Side-chain swaps in a minibinder against a PilZ domain-containing protein

The starting design is an 85-residue minibinder that lays two helices against a PilZ domain-containing protein from Desulfonema magnum. All structures and binding effects described here are computed, and none has been measured.

Target sequence: MKPERRNQPRFLTSDNAFIAMGIRMPKIGKIKDISLNGLAFEYLVNCPTDKADREDSHEKFSQANLFLVGGEFSLTDIPCIMVYDIIKYIFTQSLIVKKQCGVRFGELGEDQAKELGLFLAYHTTGSEV

Starting design: LLEMLRRRLAYRKWDVPVYPIFIKHAQKLLKILEEDGDLGDPETREAIADLKTFIKTVKIALPRTKKQVPESKKEVAEQEVIEAQ

Predicted starting complex, target first:
Amino acid sequence: MKPERRNQPRFLTSDNAFIAMGIRMPKIGKIKDISLNGLAFEYLVNCPTDKADREDSHEKFSQANLFLVGGEFSLTDIPCIMVYDIIKYIFTQSLIVKKQCGVRFGELGEDQAKELGLFLAYHTTGSEV
Amino acid sequence: LLEMLRRRLAYRKWDVPVYPIFIKHAQKLLKILEEDGDLGDPETREAIADLKTFIKTVKIALPRTKKQVPESKKEVAEQEVIEAQ
Repeated sequence: MKPERRNQPRFLTSDNAFIAMGIRMPKIGKIKDISLNGLAFEYLVNCPTDKADREDSHEKFSQANLFLVGGEFSLTDIPCIMVYDIIKYIFTQSLIVKKQCGVRFGELGEDQAKELGLFLAYHTTGSEV
Repeated sequence: LLEMLRRRLAYRKWDVPVYPIFIKHAQKLLKILEEDGDLGDPETREAIADLKTFIKTVKIALPRTKKQVPESKKEVAEQEVIEAQ
């Protein structure tokens, strides 16, 4: 019972979109790919904060804000459900770790889904063939 | 319950305090990388550049409520109208 294929294509972003997931201890970083069903992003954590962040990163459900570079377009209050959270890179001279987080979107209202579709089509199609 | 509803409403109406929290968090990470990071490492340089771009992007996304309006910004805007056109 493992539906491994997603039905929605993912679009590569050309370094033009960011996410902030959560509010109090936000995971912030660059979106790596995004679709109508979810996204993957990279974010940085401070290693001492990583221990506390691991406890807080158990939050399966958070709300996120998505931003296009340039600031003209953003989506707010996007419900996200964390699927994975893995280490991608360790900055050896600092106490910083880069992690990759994959999320699936929760229930979107019709307007949210339309705005997400515009976000994908309007600003990521420049990178899509 | 009321406090949870108030926080939810604040998030929806927050065009000021929510985005500054993101900026502050990014600035903290940026400082650590710039001070302690290996600037010869391409990953470190990319992370720094990304954090700078994130901060700039979020600041622009808050122009109405977070835009730093100097005490003489009104004065500057009037000058721009006179000079520019």

Helix 1 runs from the target's I23 and F67, past P26 and L44, to F91 and I96. After a short loop, helix 2 returns across the target's F91, K30, F18 and V69. The contacts are largely hydrophobic, with salt bridges to the target's K30 and K98. Each swap is made in the binder, on the best design so far.

Trial 1. F54W enlarges a helix 2 residue that rests against the target's F18 and I28. Against the starting design, it lowers predicted affinity. Tryptophan keeps F18 but trades I28 for K30, the binder moves, and its F22 loses the target's A20, P26 and N65. The larger ring probably does not fit without displacing the helices.

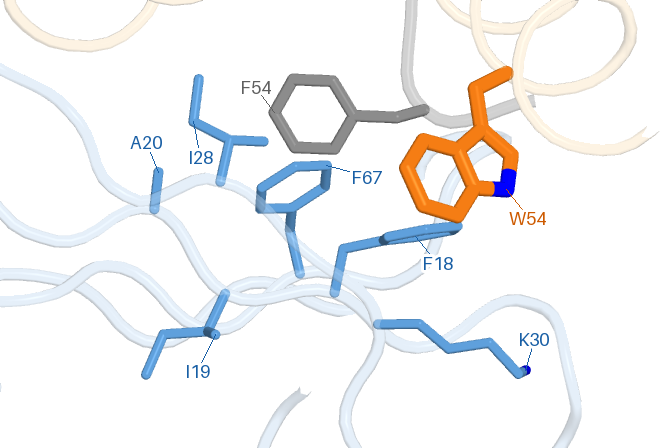
F54W near the target's F18, I28 and K30, with the old side chain gray, the new one orange and target residues blue. In every panel, a dashed line is a polar contact in that particular model; the text counts only contacts that most of the models share.

Trial 2. E46F and L51F replace helix 2 residues that form a salt bridge with the target's K30 and touch its L44, respectively. The model predicts impaired binding. F46 finds no lasting partner, F51 still meets L44, and the binder's F22 leaves the target's N65 and F67. Lost charge pairing or added bulk could be responsible.

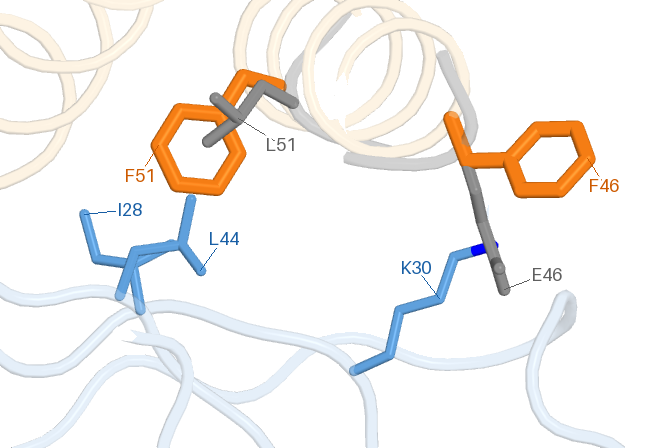
E46F and L51F with the target's I28, K30 and L44.

Trial 3. D36N removes a charge at the end of helix 1, beside the target's S94. Following this swap, predicted binding is essentially unaltered. Asparagine keeps the contact, which apparently needs no charge.

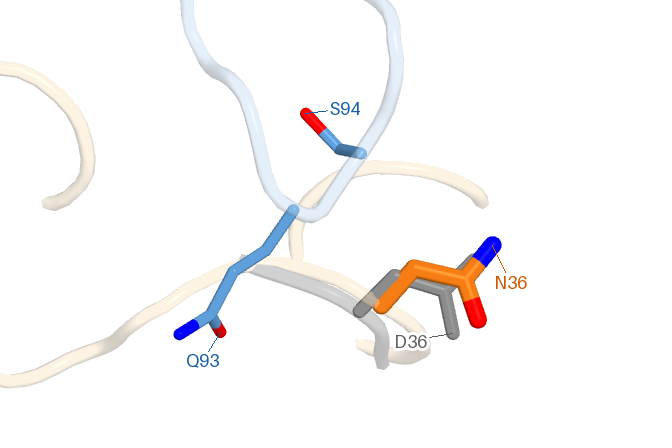
D36N with the target's Q93 and S94.

Trial 4. D50R reverses the charge of a helix 2 residue paired with the target's K30, and L51F enlarges its neighbor at the target's L44. With both included, the binder is expected to fall far short of the best design so far. R50 only grazes the target's F18 and K30, while F51 retains L44. The binder is displaced and its E46 also loses its bridge to K30, suggesting repulsion between arginine and lysine.

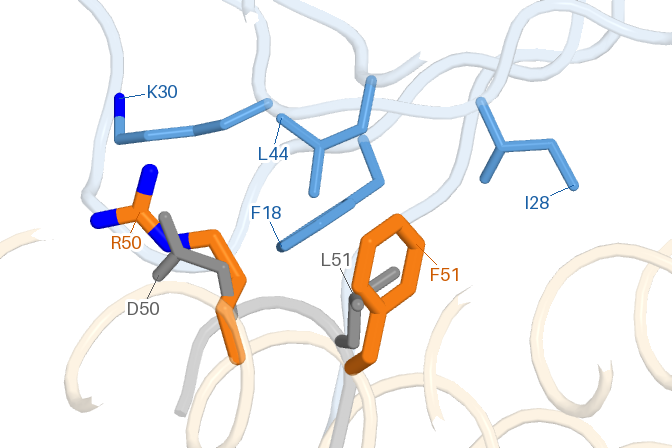
D50R and L51F with the target's F18, I28, K30 and L44.

Trial 5. D50R alone replaces the same partner of the target's K30. Predicted binding after this swap is much weaker. Arginine finds a salt bridge with the target's E42, but the binder moves and neither of its acidic links to K30 survives. D50R therefore suffices for a large penalty, probably because it puts positive charge beside that lysine.

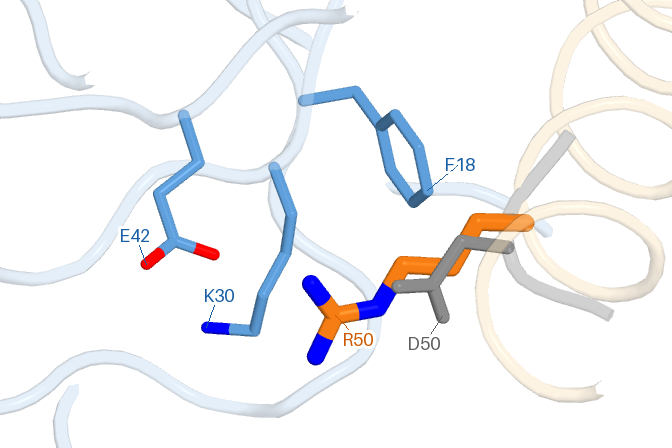
D50R with the target's F18, K30 and E42.

Trial 6. P20K replaces a helix 1 proline that has no lasting target contact. With the best design so far as the baseline, it raises predicted affinity and is carried forward. Lysine makes no steady contact either, but the binder's M4 now reaches the target's D111, and its Y11 hydrogen-bonds to the target's D77. Proline disrupts helical backbone bonding, so its removal may let the early part of the helix settle against the target.

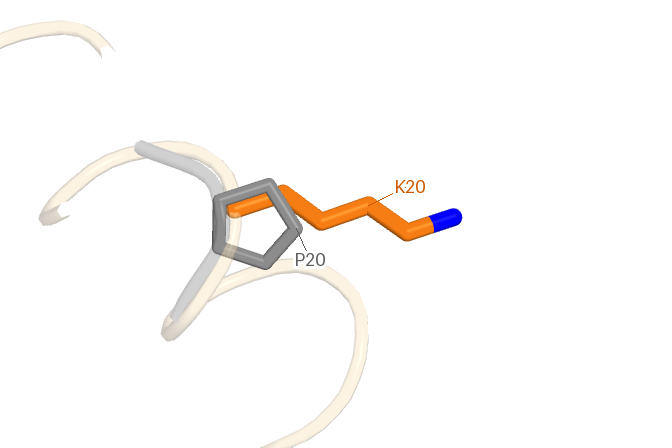
P20K, with no target residue close enough to be drawn.

Trial 7. W14R and F22Y alter helix 1, where W14 only brushes the target's I23 and F22 lies among its A20, P26, N65 and F67. The model predicts improved binding, and both swaps are kept. R14 forms a salt bridge with the target's D77 and a hydrogen bond with its T76. Y22 preserves the ring's contacts and hydrogen-bonds to N65, as the binder's D15 now does too. This polar network plausibly explains the gain, though neither swap is tested alone.

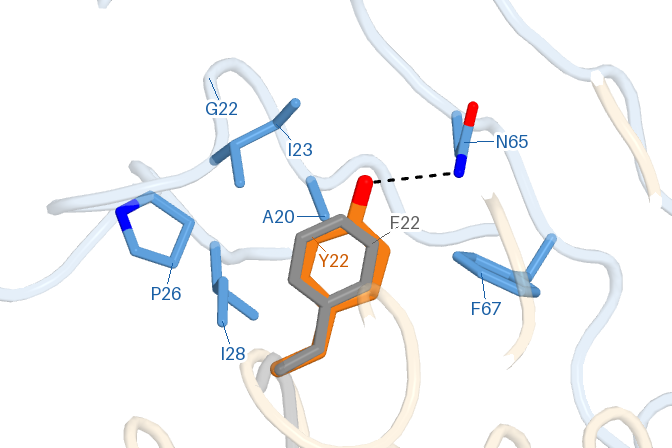
F22Y with the target's A20, P26, N65 and F67.

Trial 8. E43A shortens a helix 2 residue that touches the target's Y89 and F91 and pairs with its K98. Following the swap, computed binding is about the same, so it is not kept. Alanine retains both aromatic contacts, and the lost salt bridge appears to contribute little.

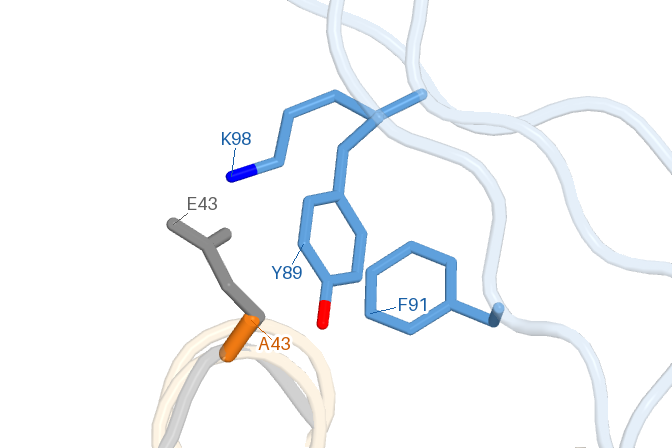
E43A with the target's Y89, F91 and K98.

Trial 9. V18I and I21Y enlarge two helix 1 residues that touch the target's I23. With these included, the binder is predicted to underperform the best design so far. The binder's I18 stays on I23, while Y21 moves to the target's P26 and the backbone of R24. The binder's M4 and Y11 lose contacts, and its D15 approaches the like-charged D77 of the target. The extra bulk may misalign the helix.

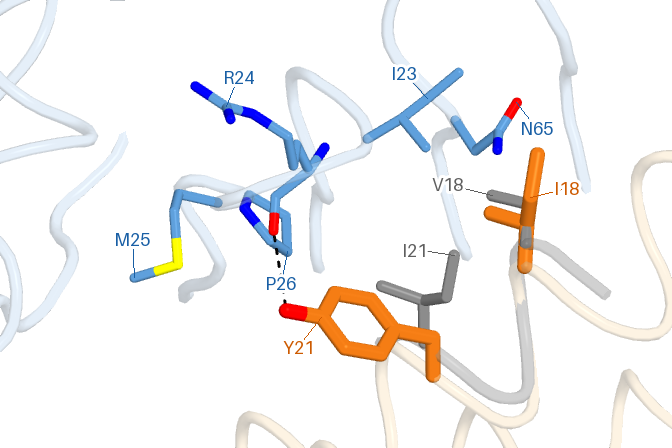
V18I and I21Y with the target's I23, R24 and P26.

Trial 10. D15L replaces a helix 1 residue hydrogen-bonded to the target's N65 and T76, and A61E replaces a helix 2 residue against its F67. Modelled binding after these swaps is weaker. L15 touches T76 but cannot make those bonds, and E61 brings a charge to the F67 ring. Either could account for the decline.

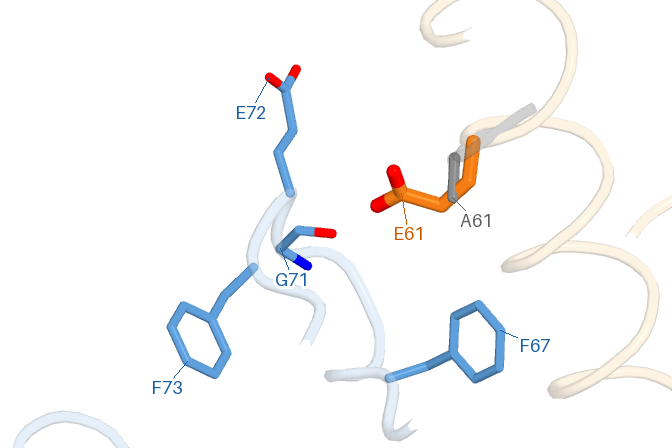
A61E with the target's F67, G71, E72 and F73.

Trial 11. T53L changes a helix 2 residue that lies against the target's F18 and V69. It keeps predicted affinity near baseline and is not adopted. Leucine touches the same residues, so the site seems to tolerate a larger hydrophobic group without rewarding it.

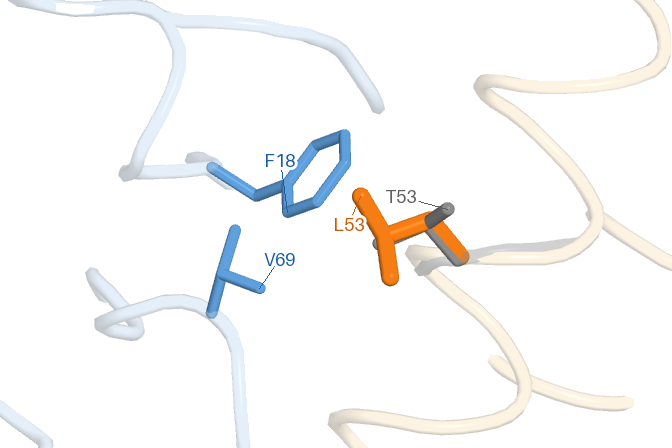
T53L with the target's F18 and V69.

Trial 12. T57D and A61G replace helix 2 residues that both touch the target's F67; T57 also meets its V69 and hydrogen-bonds to the G70 backbone. The model predicts greatly impaired binding. D57 touches only the target's G70 and G71, and G61 scarcely reaches G71. Both lose F67, probably a costly change, and glycine may also loosen the helix.

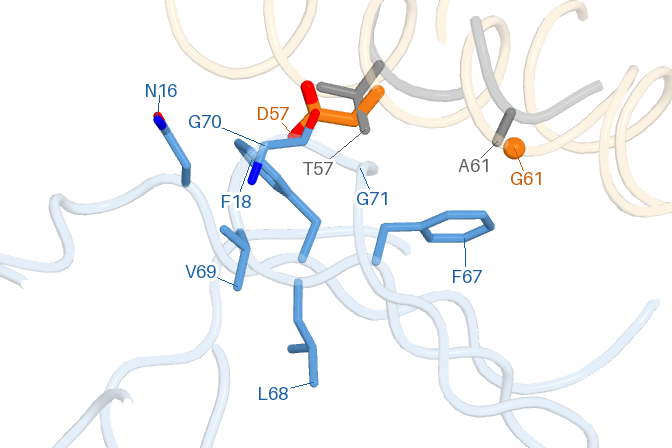
T57D and A61G with the target's F67, V69, G70 and G71.

Trial 13. R14T replaces the helix 1 arginine bonded to the target's T76 and D77, and R64K replaces a helix 2 arginine that skims its G71, E72 and F73. Following these swaps, predicted binding is sharply reduced. T14 has no stable partner, K64 just reaches E72, and the binder's D15 loses its hydrogen bonds. Disruption around position 14 is the likelier cause, but R64K may contribute.

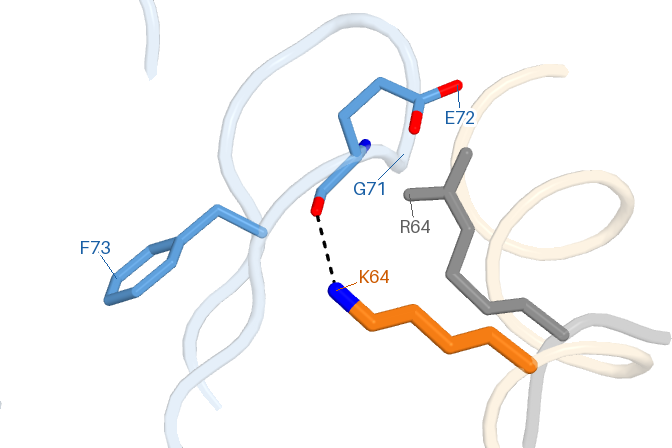
R64K with the target's G71, E72 and F73.

Trial 14. R14E reverses the charge of the residue that engages the target's T76 and D77. With it included, the binder is expected to trail the best design so far. Glutamate holds no steady contact, and the binder's D15 loses the target's N65. Arginine appears both to pair with D77 and to help position its neighbors.

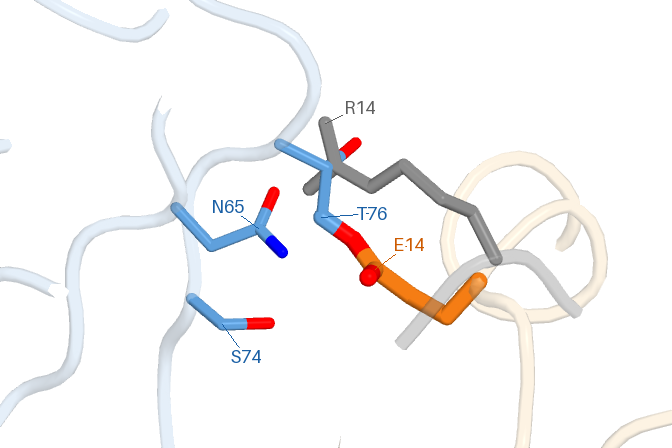
R14E with the target's N65, S74 and T76, the old binder laid onto the new pose.

Trial 15. R14I replaces the same partner of the target's T76 and D77, and T53S trims the residue against its F18 and V69. Computed binding after these swaps is weaker. I14 touches the target's N65, F67 and T76 but offers D77 nothing, and S53 loses V69. As with threonine and glutamate at position 14, the missing salt bridge is a plausible cause, although T53S may share the cost.

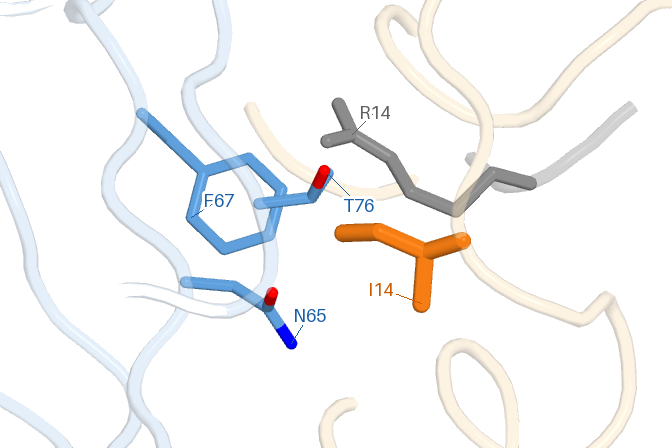
R14I with the target's N65, F67 and T76, the old binder laid onto the new pose.

Trial 16. D36S shortens the helix 1 residue beside the target's S94. Predicted affinity stays close to baseline, and the swap is not retained. Serine keeps the contact, as asparagine does, suggesting that various small polar residues serve here.

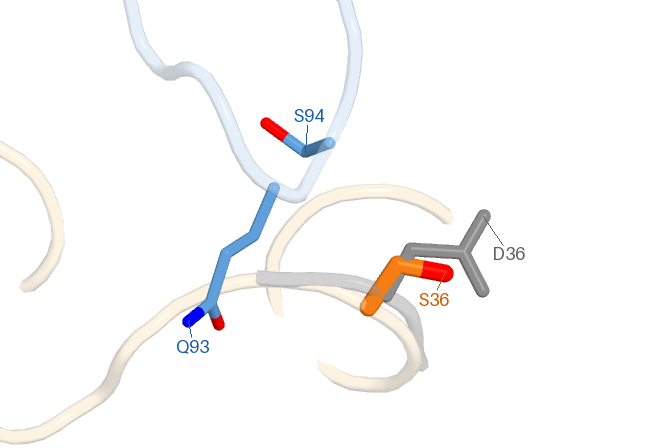
D36S with the target's Q93 and S94.

Trial 17. D15A removes the helix 1 carboxylate that hydrogen-bonds to the target's N65 and T76. The model predicts impaired binding. Alanine makes no lasting contact, and the binder's Y11 loses its hydrogen bond to the target's D77. Together with D15L, this suggests that the position needs polar bonds that a nonpolar side chain cannot supply.

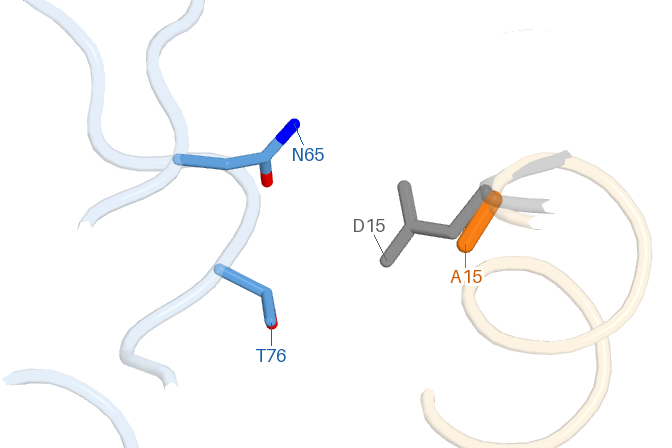
D15A with the target's N65 and T76.

The best design overall comes from trial 7 and carries W14R, P20K and F22Y. It is predicted to bind far better than the starting design, with a confidently modelled interface.

Final design: LLEMLRRRLAYRKRDVPVYKIYIKHAQKLLKILEEDGDLGDPETREAIADLKTFIKTVKIALPRTKKQVPESKKEVAEQEVIEAQ

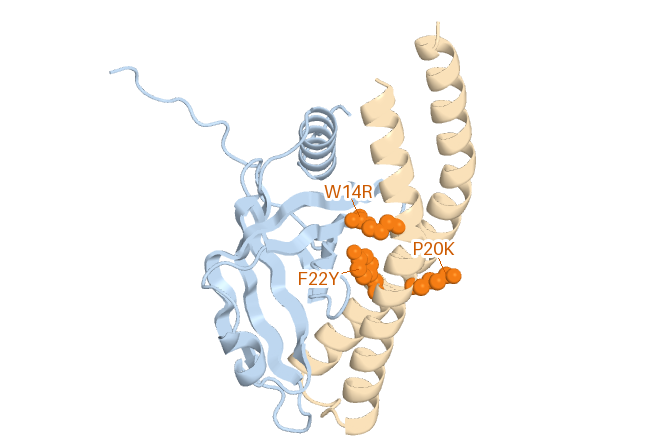
The final complex, with the target pale blue, the binder pale orange and side chains that differ from the start as orange spheres.

The predictions favor a hydrophobic core flanked by matched polar groups. On helix 1, they favor arginine at 14 for the target's T76 and D77, aspartate at 15 for its N65 and T76, and lysine over proline at 20. Tyrosine at 22 accompanies these, combining ring contacts with a hydrogen bond to N65. On helix 2, they favor aspartate at 50 facing the target's K30 and phenylalanine at 54 over its F18 and I28. Threonine at 57 and alanine at 61 cover the target's F67.

Binder positions 36, 43 and 53 tolerate the single swaps tried. The predictions argue against positive charge at 50, tryptophan at 54, and loss of the polar side chains at 14 and 15. On the evidence of paired swaps only, they also disfavor added bulk at 18 and 21 and changes at 57 and 61 that uncover the target's F67.